Biochemist: The target is glycine cleavage system protein H from Lactobacillaceae, and the binder is a minibinder of 63 residues. The structures and binding outcomes we discuss are all computed, not measured, so real experiments could turn out differently.
Target sequence: MNENEDLWVEKTDNGFLVGLKEDNQDTLGEVKYVDLPSVGQKLQKGDTAVEVEAQKAVIELESPVDGEVIRINEALADEPQVVVNKDSSWMYEVRI
Starting binder sequence: SNYGRRIFLIDEGRRVRLPLADPEVRRLFEEYRRAFRDPGVSEAEVERARERVIRAALRAAAQ

Predicted structure:
């Protein structure tokens, strides 16, 4: 498995934005919980950064990038199911 | 470089880890994903594909 099966990465002015790819979103069923890294957390490639717990599956996702977390998608704490919507599937942003 | 993931399927409230290094488990998991995405495949057939993945994962874990 490689980083392109589960996560998308987008270059930003501050670093990289990381989100859940659409094709993984279909097989999870109802998403119940998204465990995100903390703002200020330093990540290395390969660290387990996100856990998505859903009705049918749990996926532990390794960060595809190095960096310090500067932003997280706060909506996922209250409405975790929005992670499956392509307009709101971003999860965290890191700076290098 | 390749970044891994750990996938568990929920079977009656329990997490069943999918050992994707096992070729049979990997093949069946990909069949399940394809079935799920195909609008021509019934819910019953999707569920049977899912059950095959779970059984293969349990066999691969052995005892």
């Amino acid at each position: 498995m490689n980083e392109n099966e589960d996560l998308w990465v987008e270059k930003t002015d501050n670093g990289f934005l990381v989100g859940l790819k659409e094709d993984n979103q279909d097989t999870l069923g109802e998403v119940k919980y998204v465990d995100l890294p903390s703002v200020g957390q330093k990540l290395q490639k390969g660290d387990t950064a996100v856990e998505v717990e859903a009705q049918k599956a749990v996926i532990e996702l390794e960060s595809p990038v190095d960096g310090e977390v500067i932003r997280i998608n706060e909506a996922l704490a209250d409405e975790p199911q929005v992670v499956v919507n392509k307009d709101s599937s971003w999860m965290y942003e890191v700076r290098i | 470089s390749n970044y891994g993931r750990r996938i568990f399927l929920i079977d009656e409230g329990r997490r069943v880890r999918l050992p994707l290094a096992d070729p049979e488990v990997r093949r069946l998991f990909e069949e399940y994903r394809r079935a799920f995405r195909d609008p021509g495949v019934s819910e019953a057939e999707v569920e049977r594909a899912r059950e095959r993945v779970i059984r293969a994962a349990l066999r691969a874990a052995a005892q």
The first change is R15Y, on the binder's second strand. How does it fare?

Structural biologist: It is a poorer predicted binder than the starting design, which stays the parent sequence. In the parent sequence, binder R15 forms salt bridges with target E51 and E53 and rests against target V58. The model gives no reliable placement for Y15, so its new contacts can't be read. A likely reason for the drop is charge: tyrosine is neutral and cannot form a salt bridge with two glutamates.

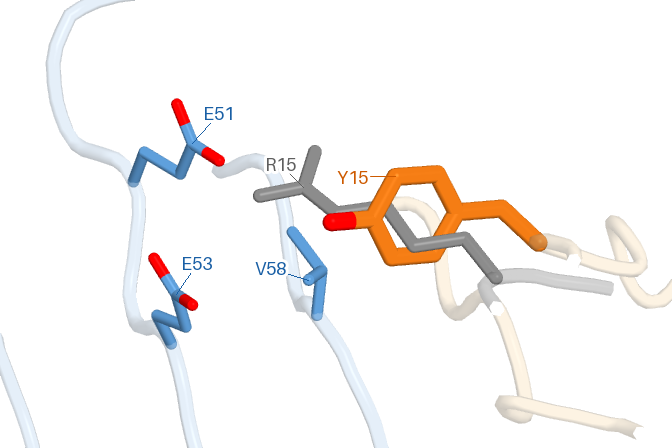
Close-up of R15Y with target residues E51, E53 and V58; the old side chain is gray, the new one orange and the target's residues blue. Only one of the repeated predictions is pictured each time, with dashes for its possible hydrogen bonds; only those that persist from model to model count as bonds in the text.

Biochemist: Next, two changes together: Y3L in the loop near the binder's start, and I10M on its first strand.

Structural biologist: The predicted effect of the pair is negative, so the parent sequence is unchanged. Before the changes, binder Y3 touches target K45 and P64. Binder I10 pairs backbone to backbone with target K56, while its side chain lies against K56 and A57. Neither new side chain is placed reliably, and the changes were made together, so the model can't say which one costs more, or why.

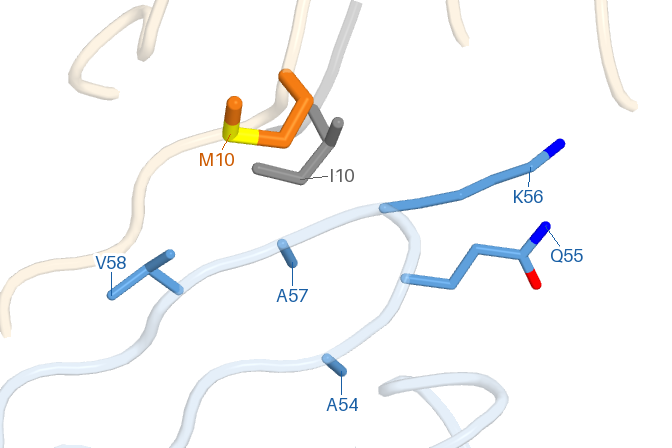
Close-up of I10M with target residues A54, Q55, K56, A57 and V58.

Biochemist: Now F36P, on the binder's first helix.

Structural biologist: This variant is predicted to bind far more tightly, and it becomes the new parent sequence. The old F36 lies against target D26 and T27, whereas P36 touches only D26. Its neighbours do more, though: binder F29 now covers target T27, and binder R33 gains a salt bridge with target D6. Perhaps the smaller side chain leaves those neighbours room to reach the target.

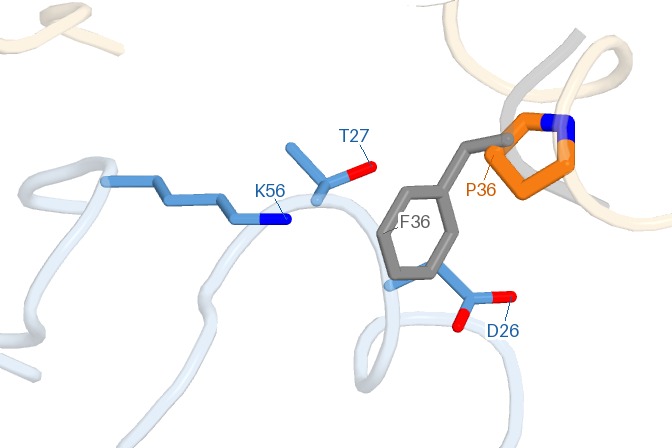
Close-up of F36P with target residues D26, T27 and K56.

Biochemist: Back to the first strand, with a polar residue this time: I10S.

Structural biologist: That change is predicted to be highly damaging, and the parent sequence with P36 stands. S10 keeps the backbone pairing with target K56 but loses the side-chain contact with K56 and A57. Binder R37 picks up a hydrogen bond to the backbone of target D23, which evidently doesn't make up for it. The probable cause is that serine is too small and polar to replace isoleucine's greasy surface.

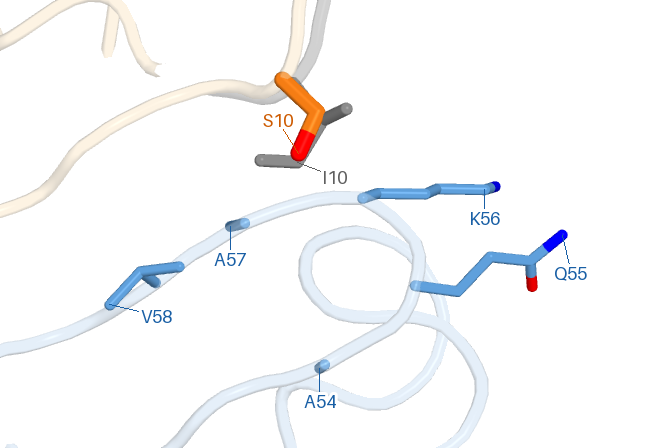
Close-up of I10S with target residues A54, Q55, K56, A57 and V58.

Biochemist: What about F8H, also on the first strand?

Structural biologist: It is predicted to be tolerated, scoring about level with the parent sequence, which therefore stays in place. F8 pairs through its backbone with target V58, and its ring covers V58 and E60. H8 keeps the pairing but loses that ring contact, and binder R33 loses its salt bridge with target D6. The contacts alone would suggest a loss, so they don't explain the level result.

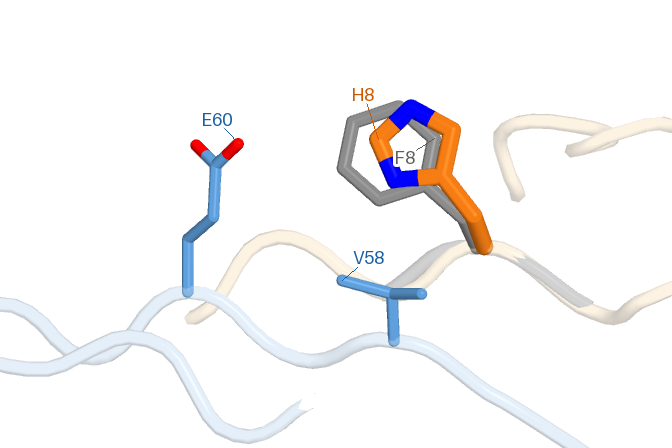
Close-up of F8H with target residues V58 and E60.

Biochemist: Another pair: G4R, in the loop just before the first strand, and P36E on the first helix.

Structural biologist: Together they make a poorer predicted binder, and neither is kept. Binder G4 had used its backbone to hydrogen-bond with target N4 and E62; R4 only grazes E62. E36, by contrast, gains contacts: it still touches target D26, hydrogen-bonds to T27 and forms a salt bridge with K56. Elsewhere, binder R5 loses its contact with target E5, and R33 its salt bridge with D6. The lost backbone bonds at position 4 may matter, but nothing here separates the two changes.

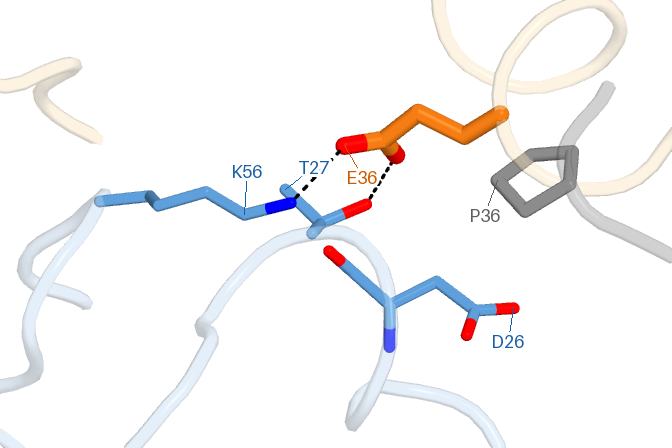
Close-up of P36E with target residues D26, T27 and K56.

Biochemist: And R50Q, on the binder's second helix?

Structural biologist: This one is predicted to bind much more weakly, so R50 stays. The arginine's side chain hydrogen-bonds to the backbone of target K56, and Q50 makes no lasting contact with the target at all. Glutamine is shorter, which probably leaves it unable to reach.

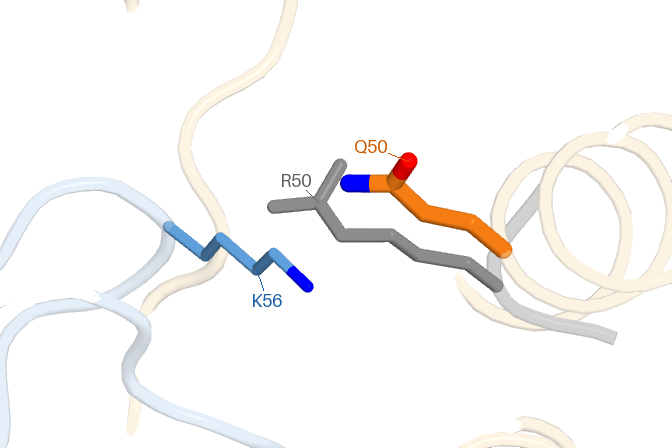
Close-up of R50Q with target residue K56.

Biochemist: Position 36 again, now with a positive charge: P36R.

Structural biologist: It scores far below the parent sequence in the predictions, and P36 is retained. R36 does gain hydrogen bonds to the backbone of target D26 and T27, and it still touches D26. But it sits close to target K56, and binder R33 loses its salt bridges with target D6 and D23. Repulsion between two positive charges, R36 and K56, is a plausible reason.

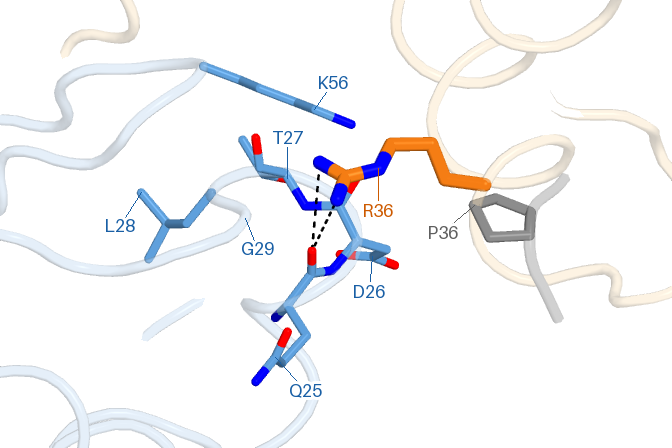
Close-up of P36R with target residues Q25, D26, T27, L28, G29 and K56.

Biochemist: I10L is a gentler change on the first strand, one greasy residue for another of the same size. Does position 10 accept it?

Structural biologist: Not according to the model: I10L is a poorer predicted binder, and I10 remains. L10 keeps the backbone pairing with target K56 and still touches that lysine, but it loses A57. Binder R5 also loses its contact with target E5, and R33 its salt bridge with D6. Leucine carries its bulk in a different place from isoleucine, which may be why it misses A57.

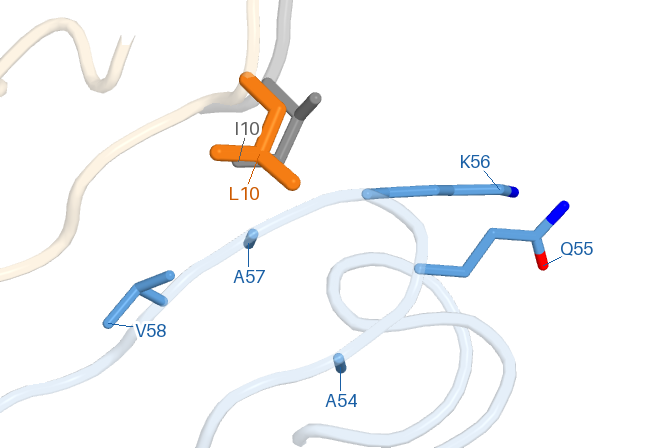
Close-up of I10L with target residues A54, Q55, K56, A57 and V58.

Biochemist: Next door is L9M, still on the first strand.

Structural biologist: The predicted effect is negative, and the parent sequence holds. Both L9 and M9 only skim target K56 and A57. The one listed loss is the salt bridge between binder R33 and target D6, and F8H lost the same bridge without a predicted penalty. The contacts therefore don't explain this result.

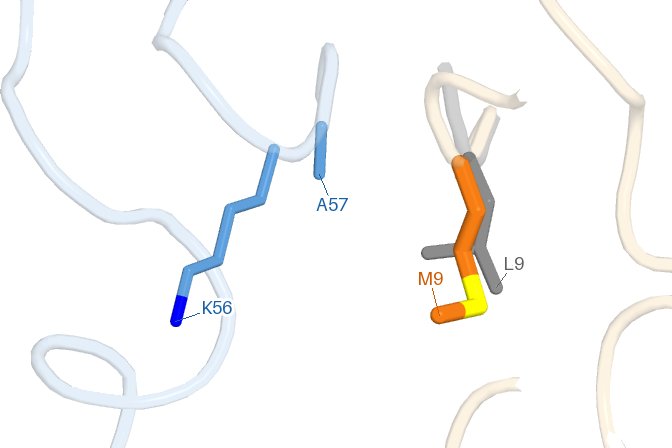
Close-up of L9M with target residues K56 and A57.

Biochemist: Then L9A, which trims the same side chain much further.

Structural biologist: L9A is also predicted to bind more weakly, so L9 is kept. The light touch on target K56 and A57 is unchanged. Binder Y32 and R33 newly rest against target T27, while R5 loses target E5 and R33 loses its salt bridge with D6. With gains and losses so mixed, the interface offers no clear reason. L9 may matter within the binder itself, but these contacts can't show that.

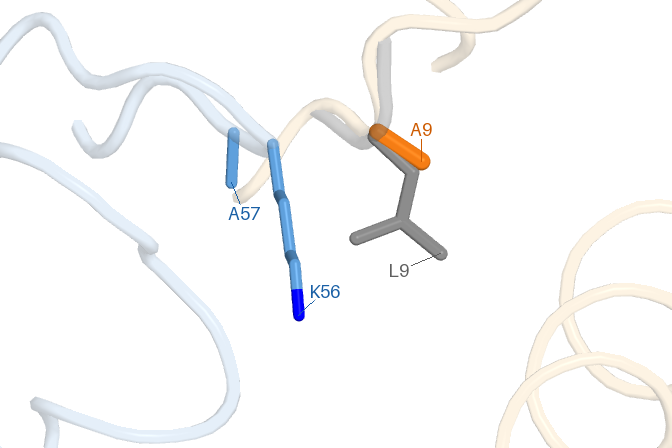
Close-up of L9A with target residues K56 and A57.

Biochemist: Two more together: F8Y on the first strand and R37K on the first helix.

Structural biologist: The pair is a better predicted binder, and both changes go into the new parent sequence. Y8 keeps everything F8 had: the backbone pairing with target V58 and the ring contact with V58 and E60. Binder R37 had only brushed target D23 and D26, whereas K37 forms a salt bridge with D26. That new charge pair may help, but the two changes were never tested apart, so the credit is shared.

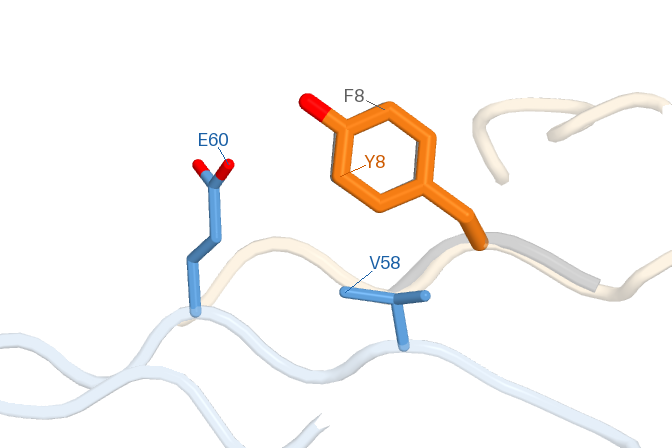
Close-up of F8Y with target residues V58 and E60.

Biochemist: R5A removes a charge at the start of the first strand. What does the model make of it?

Structural biologist: It is predicted to be advantageous, and A5 joins the parent sequence. That is surprising on paper, because R5 forms salt bridges with target E5 and D6, and A5 merely rests against D6. Binder R6 also loses its side-chain contact with target E60. On the other side, binder R33 gains a hydrogen bond to target N24. The contacts don't really account for the improvement; they show only that this salt bridge isn't essential in the model.

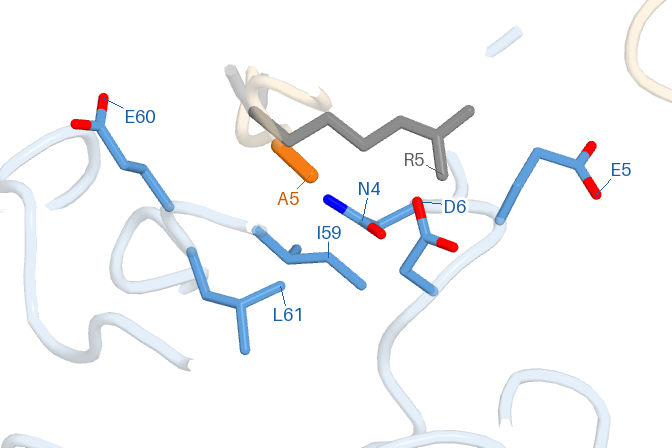
Close-up of R5A with target residues N4, E5, D6, I59, E60 and L61.

Biochemist: And I7T, in the middle of the same strand?

Structural biologist: I7T scores below the parent sequence in the predictions and isn't adopted. T7 still touches target I59, as I7 did, and adds a hydrogen bond to the backbone of E60. Yet the whole binder shifts. Binder N2 takes over from G4 in pairing with target E62, and Y3 now meets D6 and I59. Binder R6 loses its backbone pairing with target E60, and Y8 its contact with that residue. Threonine is more polar than isoleucine, so it may suit the greasy I59 less well.

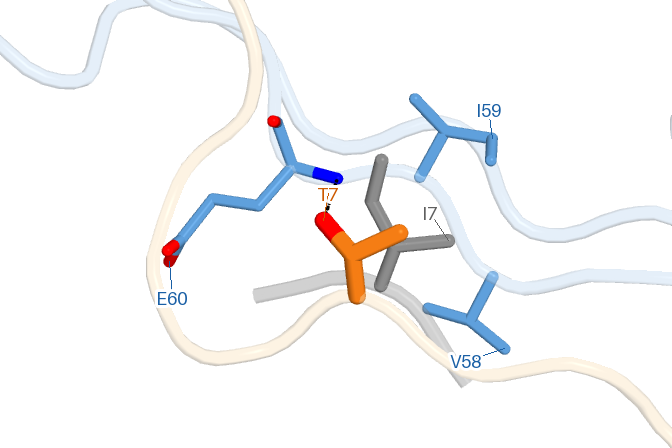
Close-up of I7T with target residues V58, I59 and E60, the old binder laid onto the new pose.

Biochemist: Now two leucines at once, A5L on the first strand and P36L on the first helix.

Structural biologist: The pair is predicted to bind about as well as the parent sequence, so nothing is carried forward. L5 touches far more of the target than A5 did: D6, L7, L20, I59 and L61. L36 meets D26, just as P36 did. Binder K37 gains a salt bridge with target D23, while R33 loses its hydrogen bond to N24. The extra greasy contact brings no predicted gain, though one change could be masking the other.

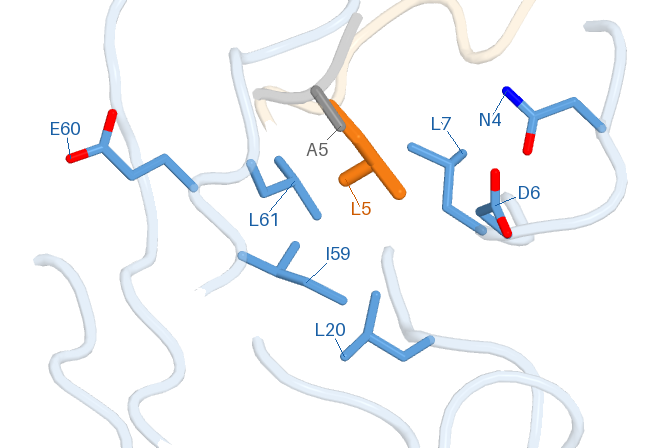
Close-up of A5L with target residues N4, D6, L7, L20, I59, E60 and L61.

Biochemist: Y3H, in the loop near the binder's start?

Structural biologist: No real difference is predicted, and Y3 stays. Y3 only grazes target N4 and E62, and H3 only grazes N4. A side chain with so little contact probably has little to lose.

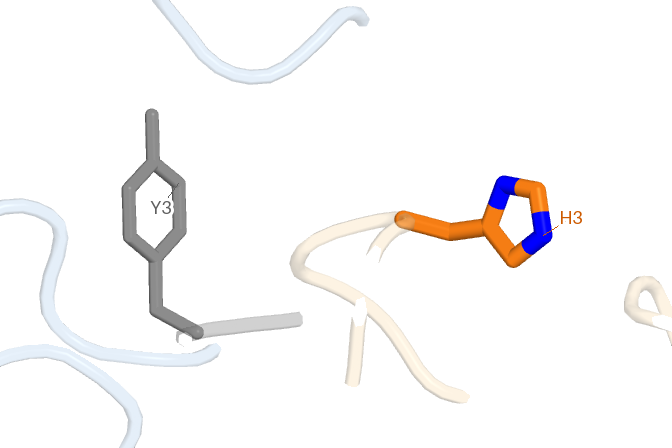
Close-up of Y3H, the old binder laid onto the new pose, with no target residue close enough to be drawn.

Biochemist: So which sequence comes out on top overall?

Structural biologist: The one carrying R5A, F8Y, F36P and R37K, which is predicted to bind far more tightly than the starting design.
Final binder sequence: SNYGARIYLIDEGRRVRLPLADPEVRRLFEEYRRAPKDPGVSEAEVERARERVIRAALRAAAQ

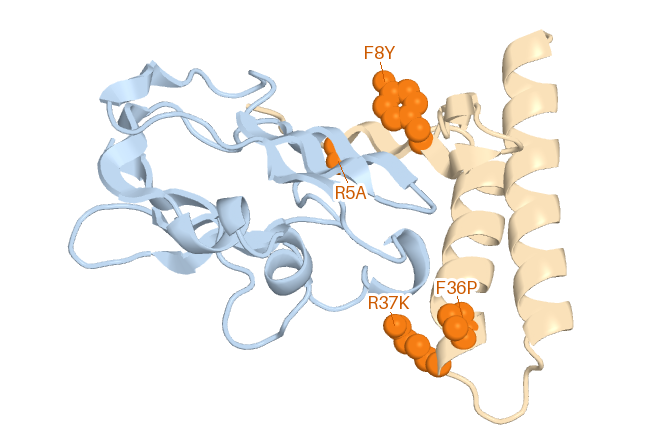
The whole final complex, with the target pale blue, the binder pale orange and the side chains that differ from the start shown as orange spheres.

Biochemist: What, then, does this target want from a binder?

Structural biologist: First, a strand that pairs with its own. In the final model, the backbones of binder G4, R6, Y8 and I10 pair with target E62, E60, V58 and K56. Pairing isn't enough alone, since I10S kept its backbone bond and still fared far worse.

Side chains on that strand matter too. Position 10 favors isoleucine, against K56 and A57: serine and leucine both did worse, as did methionine, though only alongside Y3L. Position 7 also favors isoleucine, next to target I59. Position 8 suits an aromatic ring over V58 and E60; tyrosine was adopted together with R37K, and histidine was about level with phenylalanine. Leucine is best kept at position 9, for reasons the contacts don't reveal.

Biochemist: And where does charge belong?

Structural biologist: Keep arginine at position 15, facing target E51 and E53, and at position 50, where it reaches the backbone of K56. On the first helix, R33 and K37 face an acidic patch formed by target D6, D23 and D26. Lysine at 37 looks favorable, but it was tested only with F8Y. R33 was never changed, and its contacts come and go among the variants, so its own worth is unproven.

Biochemist: What should a designer avoid?

Structural biologist: At position 36, the predictions favor a compact proline over bulky phenylalanine, and they disfavor arginine near target K56. Glutamate did poorly there as well, but only together with G4R. Leucine at 36 was tolerated in combination with A5L. At position 5, small alanine is preferred to arginine, even though target E5 and D6 are close by, so a salt bridge isn't automatically a gain. Position 3 seems forgiving, at least toward histidine. Overall, the predictions favor keeping the paired strand and its isoleucines, placing positive charge where the target is acidic, and keeping position 36 small and uncharged.